# Redesigning a minibinder against 7,8-dihydroneopterin aldolase

The target is 7,8-dihydroneopterin aldolase from Actinomycetota.

Target sequence: MNQQSNSDCIQLRGLRVVCIVGVLPEERERPQPIELDIDIYADLSVAGKSDDLTDTIDYGAAAQVATEICLSSKAELLEHLAQRIADQLLLLTPVSAVDITIKKIRPPIPLDIKTAAVQVVRHTDE

Starting binder: SNPYFLVAVIKKDGTRVPISVDPGTSSEDMTEPSDDVKVYVMDEDYDVYEYNFDGYTADQIIERLKEIIKELIGDEDATVEIIFKKADDQ

The two are predicted to dock like this:
Amino acid sequence: MNQQSNSDCIQLRGLRVVCIVGVLPEERERPQPIELDIDIYADLSVAGKSDDLTDTIDYGAAAQVATEICLSSKAELLEHLAQRIADQLLLLTPVSAVDITIKKIRPPIPLDIKTAAVQVVRHTDE
Amino acid sequence: SNPYFLVAVIKKDGTRVPISVDPGTSSEDMTEPSDDVKVYVMDEDYDVYEYNFDGYTADQIIERLKEIIKELIGDEDATVEIIFKKADDQ
């Protein structure tokens, strides 16, 4: 498939969660602050024409699902956390792709670094 | 493992305070007093505060959290709402 000509997306920015994530002993014992940015790619033209809520994705529910996965998973890897969120969001019609960034706000790295993050992009199977 | 509780705080100005609940070894129905319940509250600067509750029911924890949030934000007159969820909602 060529580069997509439709780049419509729903953007969630700065979704803040305090949860268990990481491999270090201190990360396993105490929740840490993370921040998520999520792009949900879908053709929004139908909803744009109809002004009908049933023609679009409920971005409030999407944010809620992402938050619940963060709080419940106790993931060791940010990659795994992102993958689990992507798997759930890709089930929504008409989502075609998701782009998820998960950032540790205070990464336990003994260097002068502000944040550490992973970014994953996942598409529906074709 | 034990259920998680998602709590959302809605205030007059729309400020939200993220909260995470670790029920420890608590009863899942939380209608009876529970021990070793830990609540983590994150402020707008991403500072995380830990509060431990022993011998509290869910209703008692909610009332204590309202007081804690007012103190944390420095506004005694704030209206604080806390939504308490059981983790079995999957």

Every structure and outcome here is a computer prediction, and no binding was measured.

## D to E at position 43

The binder's D43, on its third strand, makes a backbone hydrogen bond with the target's R16. After the replacement, predicted binding is preserved. E43 has no lasting target contact, but the binder gains contacts with the target's V17, V18 and K74, which may compensate. The starting design remains the parent.

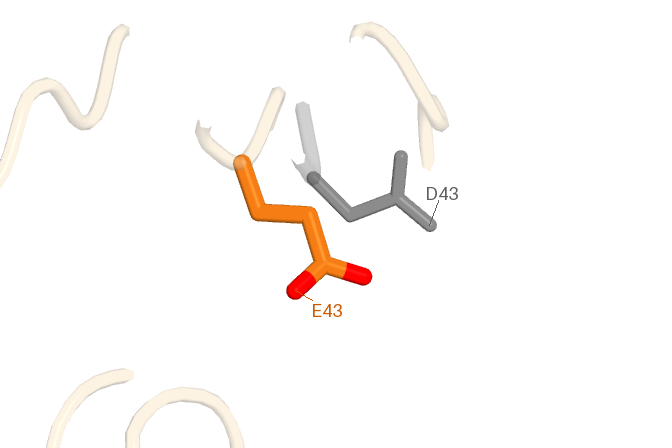
D to E at binder position 43, with the old side chain gray and the new one orange; target residues, blue in these close-ups, are too distant to appear. Dashes in these pictures mark polar contacts in a single prediction; some don't hold up in repeat predictions, and the text doesn't count them.

## Y to S at position 46

On the binder's fourth strand, Y46 lies against the target's R16, P33 and I105, hydrogen-bonds to E35 and makes a backbone hydrogen bond with R106. The variant is computed to bind no differently from the parent. Serine still touches I105 and hydrogen-bonds to R16, so the ring appears dispensable despite its many neighbors. The parent stays.

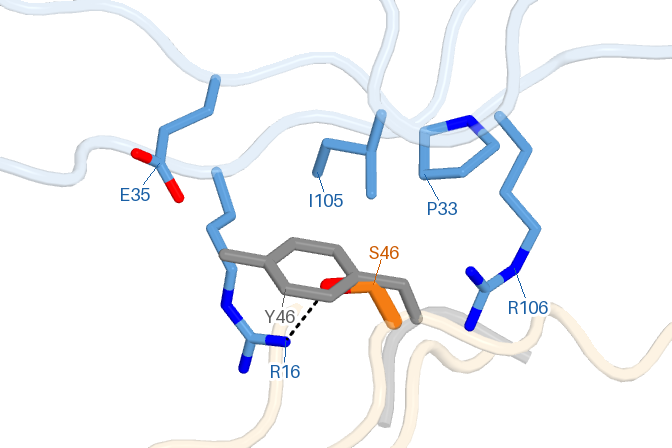
Y to S at binder position 46, beside the target's R16, P33, E35, I105 and R106.

## Y to M at position 40, M to Y at 42, Y to D at 46

The binder's Y40 rests on the target's P31, and M42, on the same strand, nestles among R16, V17, V18 and P33. Y46 also borders that patch. With these replacements, the binder is predicted to hold on far more loosely than the parent, which is kept.

No reliable bound arrangement emerges. A rigid ring may not fit where flexible methionine did, and aspartate may be repelled by the target's E35, but the causes cannot be separated.

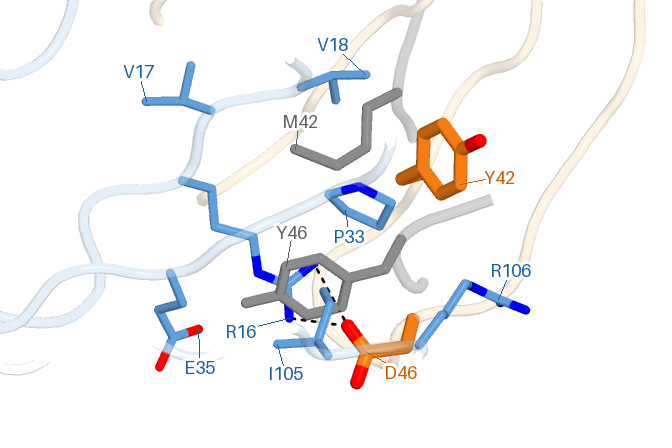
Y to D at binder position 46 and M to Y at 42, with the target's R16, V17, V18, P33, E35, I105 and R106.

## Y to I at position 4, D to Q at 43, E to L at 50

The binder's Y4, on the first strand, touches the target's helical S72. D43 has its backbone bond with the target's R16, and E50 forms a salt bridge with the target's R30. In the prediction, the change seems to hurt badly, and the placement becomes uncertain. Leucine cannot pair with arginine's charge, which is one possible cause among these replacements. The parent stays.

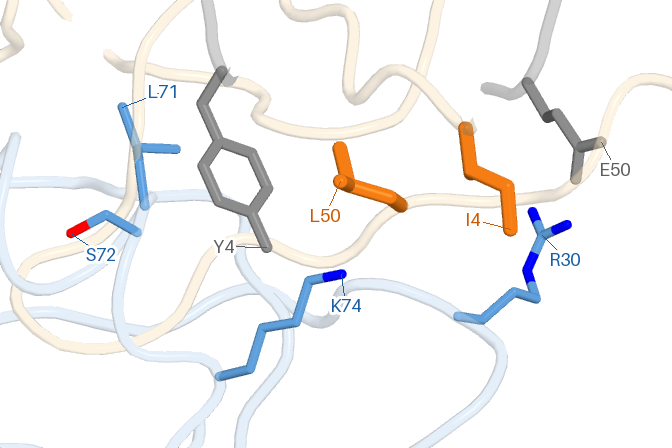
Y to I at binder position 4 and E to L at 50, laid onto the parent's pose near the target's R30, L71, S72 and K74.

## S to L at position 20, Y to H at 40, M to V at 42

The binder's S20, on the second strand, sits against the target's V18, while Y40 and M42 cover the adjoining surface, including P31 and P33. This variant is expected to bind far less avidly than the parent and is dropped. It has no dependable pose. Leucine may crowd V18, or the shorter valine may leave methionine's space unfilled.

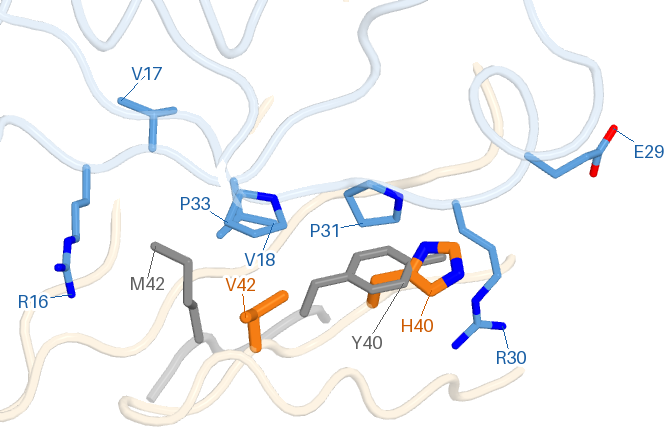
M to V at binder position 42 and Y to H at 40, with the target's R16, V17, V18, R30, P31 and P33.

## D to A at position 22

The binder's D22, further along the second strand, has no stable target contact. In the model, the variant performs far better than the parent and takes its place.

A22 settles against the target's V18 and P31. The binder's N2 gains hydrogen bonds with the target's S72, while K85 loses its salt bridge to the target's E68. Burying a carboxylate against nonpolar residues is costly, so a small methyl group probably lets the surfaces close together.

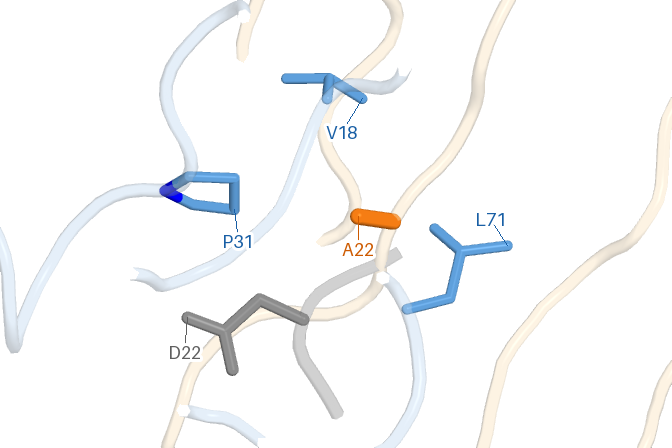
D to A at binder position 22, with the old binder laid onto the new pose beside the target's V18, P31 and L71.

## S to D at position 20, V to E at 21, Y to D at 49

In the new parent, S20 touches the target's V17 and V18 and hydrogen-bonds to the V18 backbone. The binder's V21 grazes the target's V18 and L71, and Y49 has no steady partner. Predicted binding is severely impaired, leaving no trustworthy pose. Acids at 20 and 21 would put charge against a largely nonpolar surface, a plausible penalty. The parent is retained.

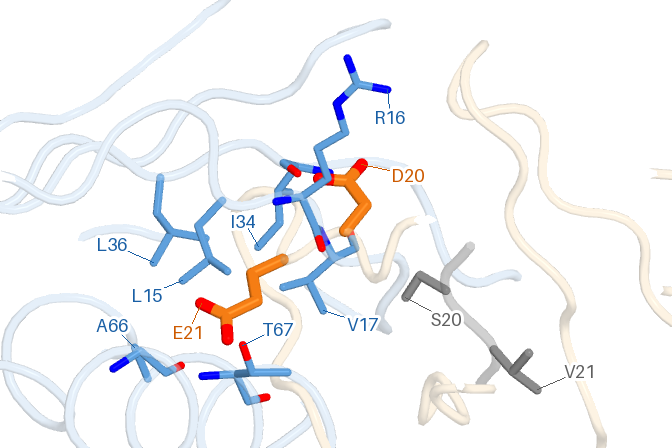
S to D at binder position 20 and V to E at 21, laid onto the parent's pose near target residues including L15, R16, V17, I34 and T67.

## P to L at position 23, L to M at 72, E to D at 81

The binder's P23 only brushes the target's P31. Its helical L72 and fifth-strand E81 make no lasting target contact. The variant is no different from the parent in predicted binding and is not carried forward.

L23 skims the target's I20 and P31, and the other new residues stay out of contact, which probably explains the small effect. The binder's S20 loses its hydrogen bond to the target's V18 at no apparent net cost.

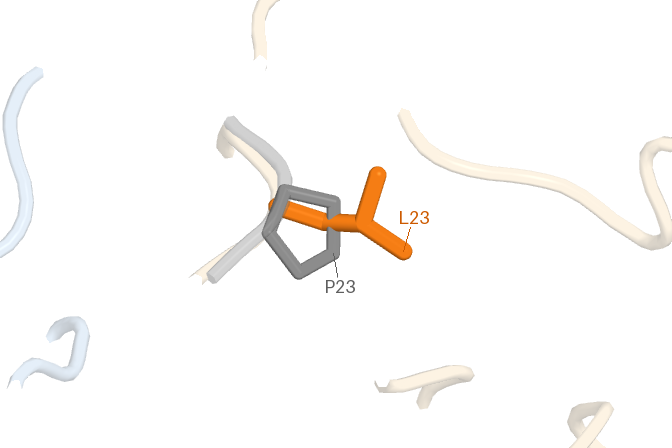
P to L at binder position 23, with no target residue close enough to draw.

## S to V at position 20, A to I at 22, E to R at 44

The binder's S20 and A22 both touch the target's V18, and E44, in a loop, makes a backbone hydrogen bond with the target's R16. Afterward, the modelled binder holds on far more loosely than the parent, which stays.

V20 still touches V18 but cannot form serine's side-chain hydrogen bond. I22 no longer rests on P31, and R44 loses the bond with R16. Branched side chains may be too bulky for this close approach, and the new arginine may repel R16.

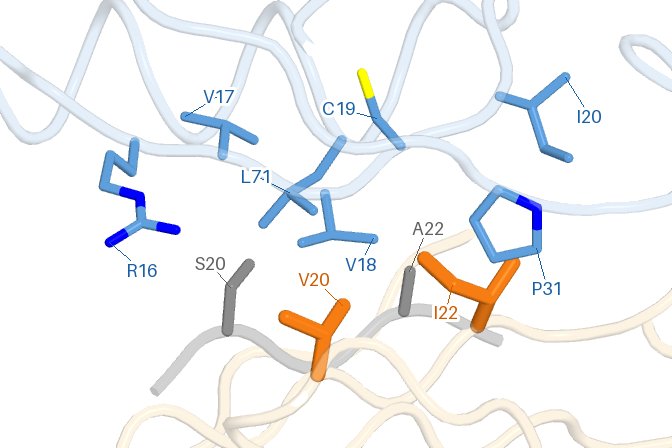
S to V at binder position 20 and A to I at 22, with the target's R16, V17, V18, I20, P31 and L71.

## P to L at positions 3 and 23, G to L at 24

The binder's P3 lightly touches the target's L71, P23 brushes P31, and G24 has no stable contact. The change seems to help predicted binding, and this design becomes the parent.

L24 lies against the target's I20 and P31, while L3 and L23 have no steady partners. The binder's L6 now meets the target's Q64, and K85 regains its salt bridge with E68, although N2 lets go of S72. Extra nonpolar coverage from L24 is an attractive explanation, but no design tests it alone.

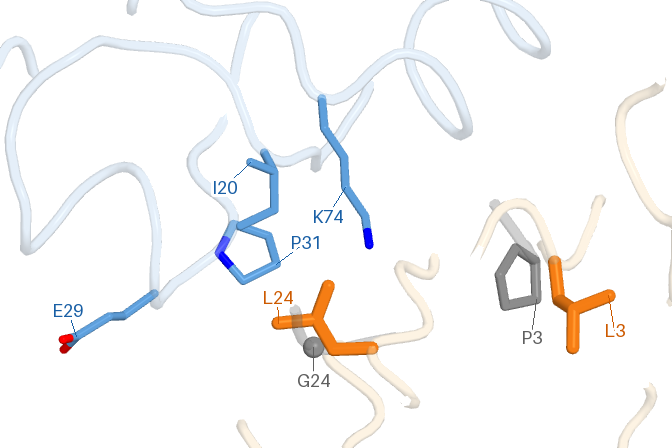
G to L at binder position 24 and P to L at 3, with the target's I20, E29, P31 and K74.

## F to L at position 5, D to N at 43, Y to I at 46

The binder's F5 grazes the target's L71, and D43 makes its backbone bond with R16. Y46 spans the target's R16, P33 and I105, with hydrogen bonds to R16, E35 and R106. The variant is expected to bind about as well as the parent, which is kept.

L5 still grazes L71, and N43 loses contact. I46 gives up the bonds to R16 and E35 but keeps the packing and the backbone bond with R106, suggesting that an aliphatic side chain suffices.

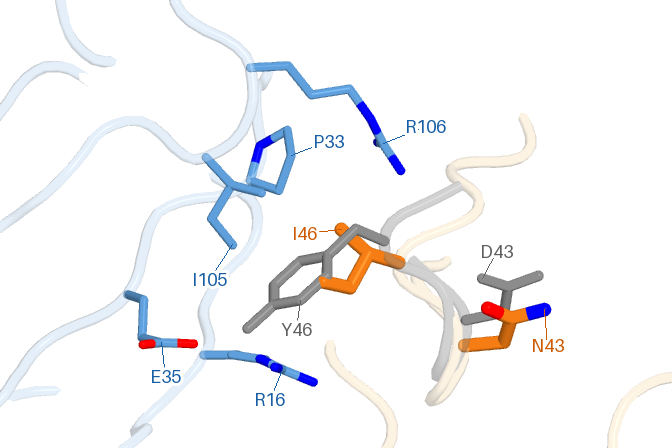
Y to I at binder position 46 and D to N at 43, near the target's R16, P33, E35, I105 and R106.

## E to T at position 44

The binder's E44 engages the target's R16 through a backbone hydrogen bond. The variant is predicted to perform on par with the parent. T44 makes the same bond, so the negative charge seems unnecessary. The parent is unchanged.

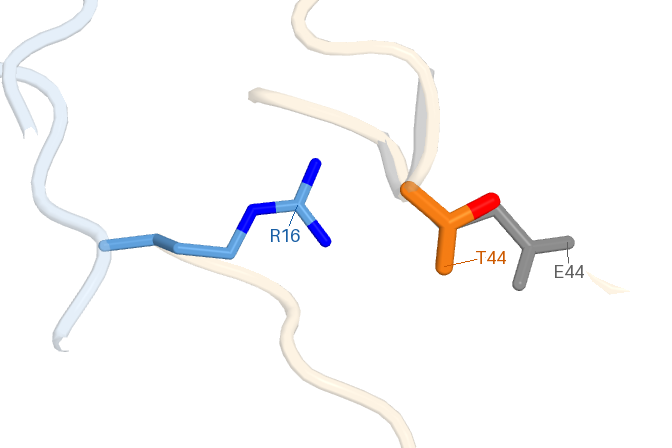
E to T at binder position 44, beside the target's R16.

## P to L at position 18, S to T at 20, A to K at 22

The binder's loop residue P18 leans on the target's R16, while S20 and A22 follow the surface across V17, V18 and P31. Computed binding is sharply impaired, so the parent stays.

L18 loses contact, and T20 only skims the target. K22 keeps V18 and P31 and reaches the target's L71, hydrogen-bonding to its backbone. That gain may not offset a poorer fit at 18 and 20, or the cost of placing lysine among nonpolar residues.

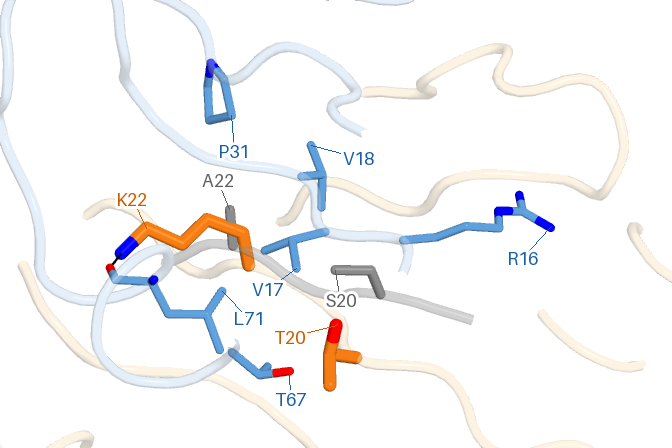
S to T at binder position 20 and A to K at 22, with the target's R16, V17, V18, P31, T67 and L71.

## P to A at position 18, S to K at 20, D to Q at 47

The binder's P18 and S20 lie along the target's R16 to V18, and D47 forms a salt bridge with the target's R106. The variant is a weaker predicted binder than the parent and is set aside.

A18 still touches R16, but K20 leaves V17 and V18 for R16, bringing like charges together. Q47 only brushes R106, and the binder's M42 loses R16 and V17. Both the looser packing and the missing salt bridge could contribute.

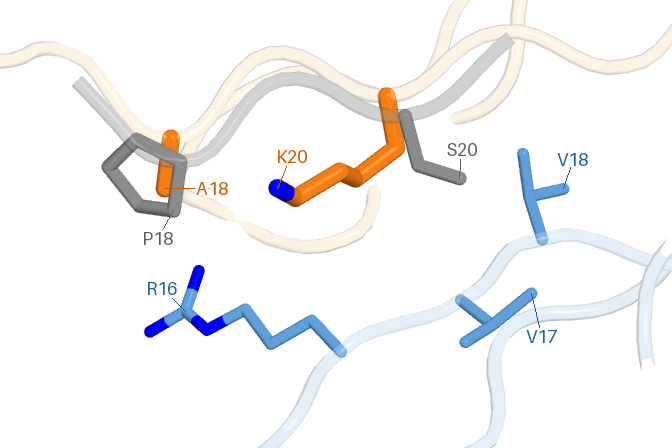
S to K at binder position 20 and P to A at 18, with the target's R16, V17 and V18.

## D to Y at position 45

The binder's loop residue D45 has only glancing contact with the target's R16 and R106. After the replacement, the binder is predicted to hold on about as tightly as the parent. Y45 merely grazes R106, so the ring apparently finds little to cover. The parent stays.

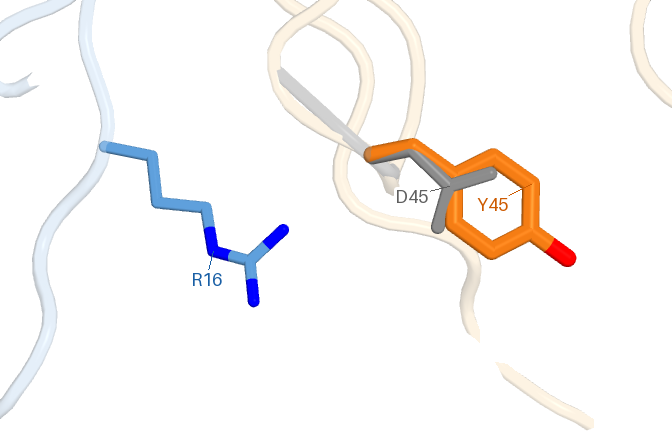
D to Y at binder position 45, near the target's R16.

## L to S at position 23, E to R at 28, Y to D at 46

The binder's L23 and loop residue E28 have no steady target contacts, whereas Y46 covers the target's R16, P33 and I105 and hydrogen-bonds to E35. In the model, the change seems to hurt greatly, and the parent is kept.

S23 and R28 remain out of contact. D46 forms a salt bridge with R16 and keeps the backbone bond with R106, but the packing disappears, as does the bond between the binder's E44 and R16. Since serine and isoleucine are tolerated at 46, negative charge near the target's E35 is a suspect, though the other replacements could matter too.

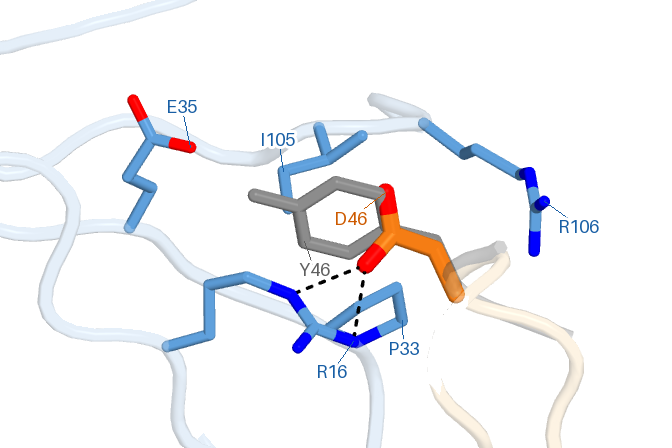
Y to D at binder position 46, with the target's R16, P33, E35, I105 and R106.

## What this target wants from a binder

The best design combines D to A at position 22, P to L at 3 and 23, and G to L at 24. It is predicted to bind far better than the start, with a confidently modelled interface.

Final binder: SNLYFLVAVIKKDGTRVPISVALLTSSEDMTEPSDDVKVYVMDEDYDVYEYNFDGYTADQIIERLKEIIKELIGDEDATVEIIFKKADDQ

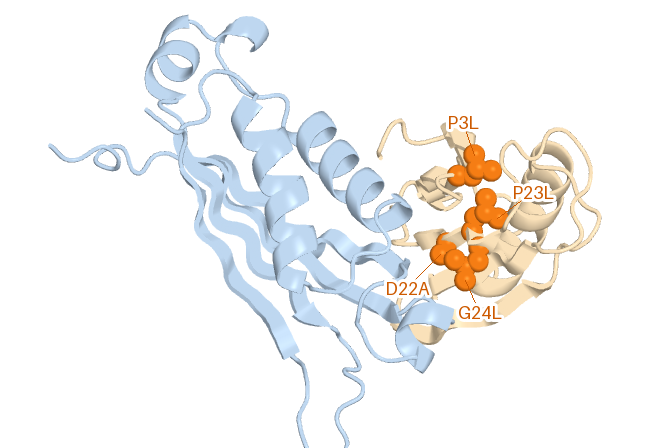
The final complex, with the target pale blue, the binder pale orange and the side chains that differ from the start as orange spheres.

The predictions favor a close, mostly nonpolar fit over the target's V17, V18, I20, P31 and P33. The clearest preference is for small, uncharged alanine over aspartate at binder position 22. Leucine at 24 extends the coverage, and S20, Y40 and M42 are worth keeping. Every design that replaces one of those three fares worse, although always alongside other replacements.

Around this patch, the best model pairs the binder's D47 with the target's R106, E50 with R30, K85 with E68 and D89 with R84. The binder's Y4 and L6 rest on the target helix running through Q64 to S72. Binder positions 43 to 45 tolerate some variation, and 46 accepts tyrosine, serine or isoleucine.

The predictions argue against larger or charged side chains at binder positions 20 and 22, aspartate at 46, and giving up the acids at 47 and 50. Most of these cautions rest on combined replacements, so they are less certain than the case for alanine at 22.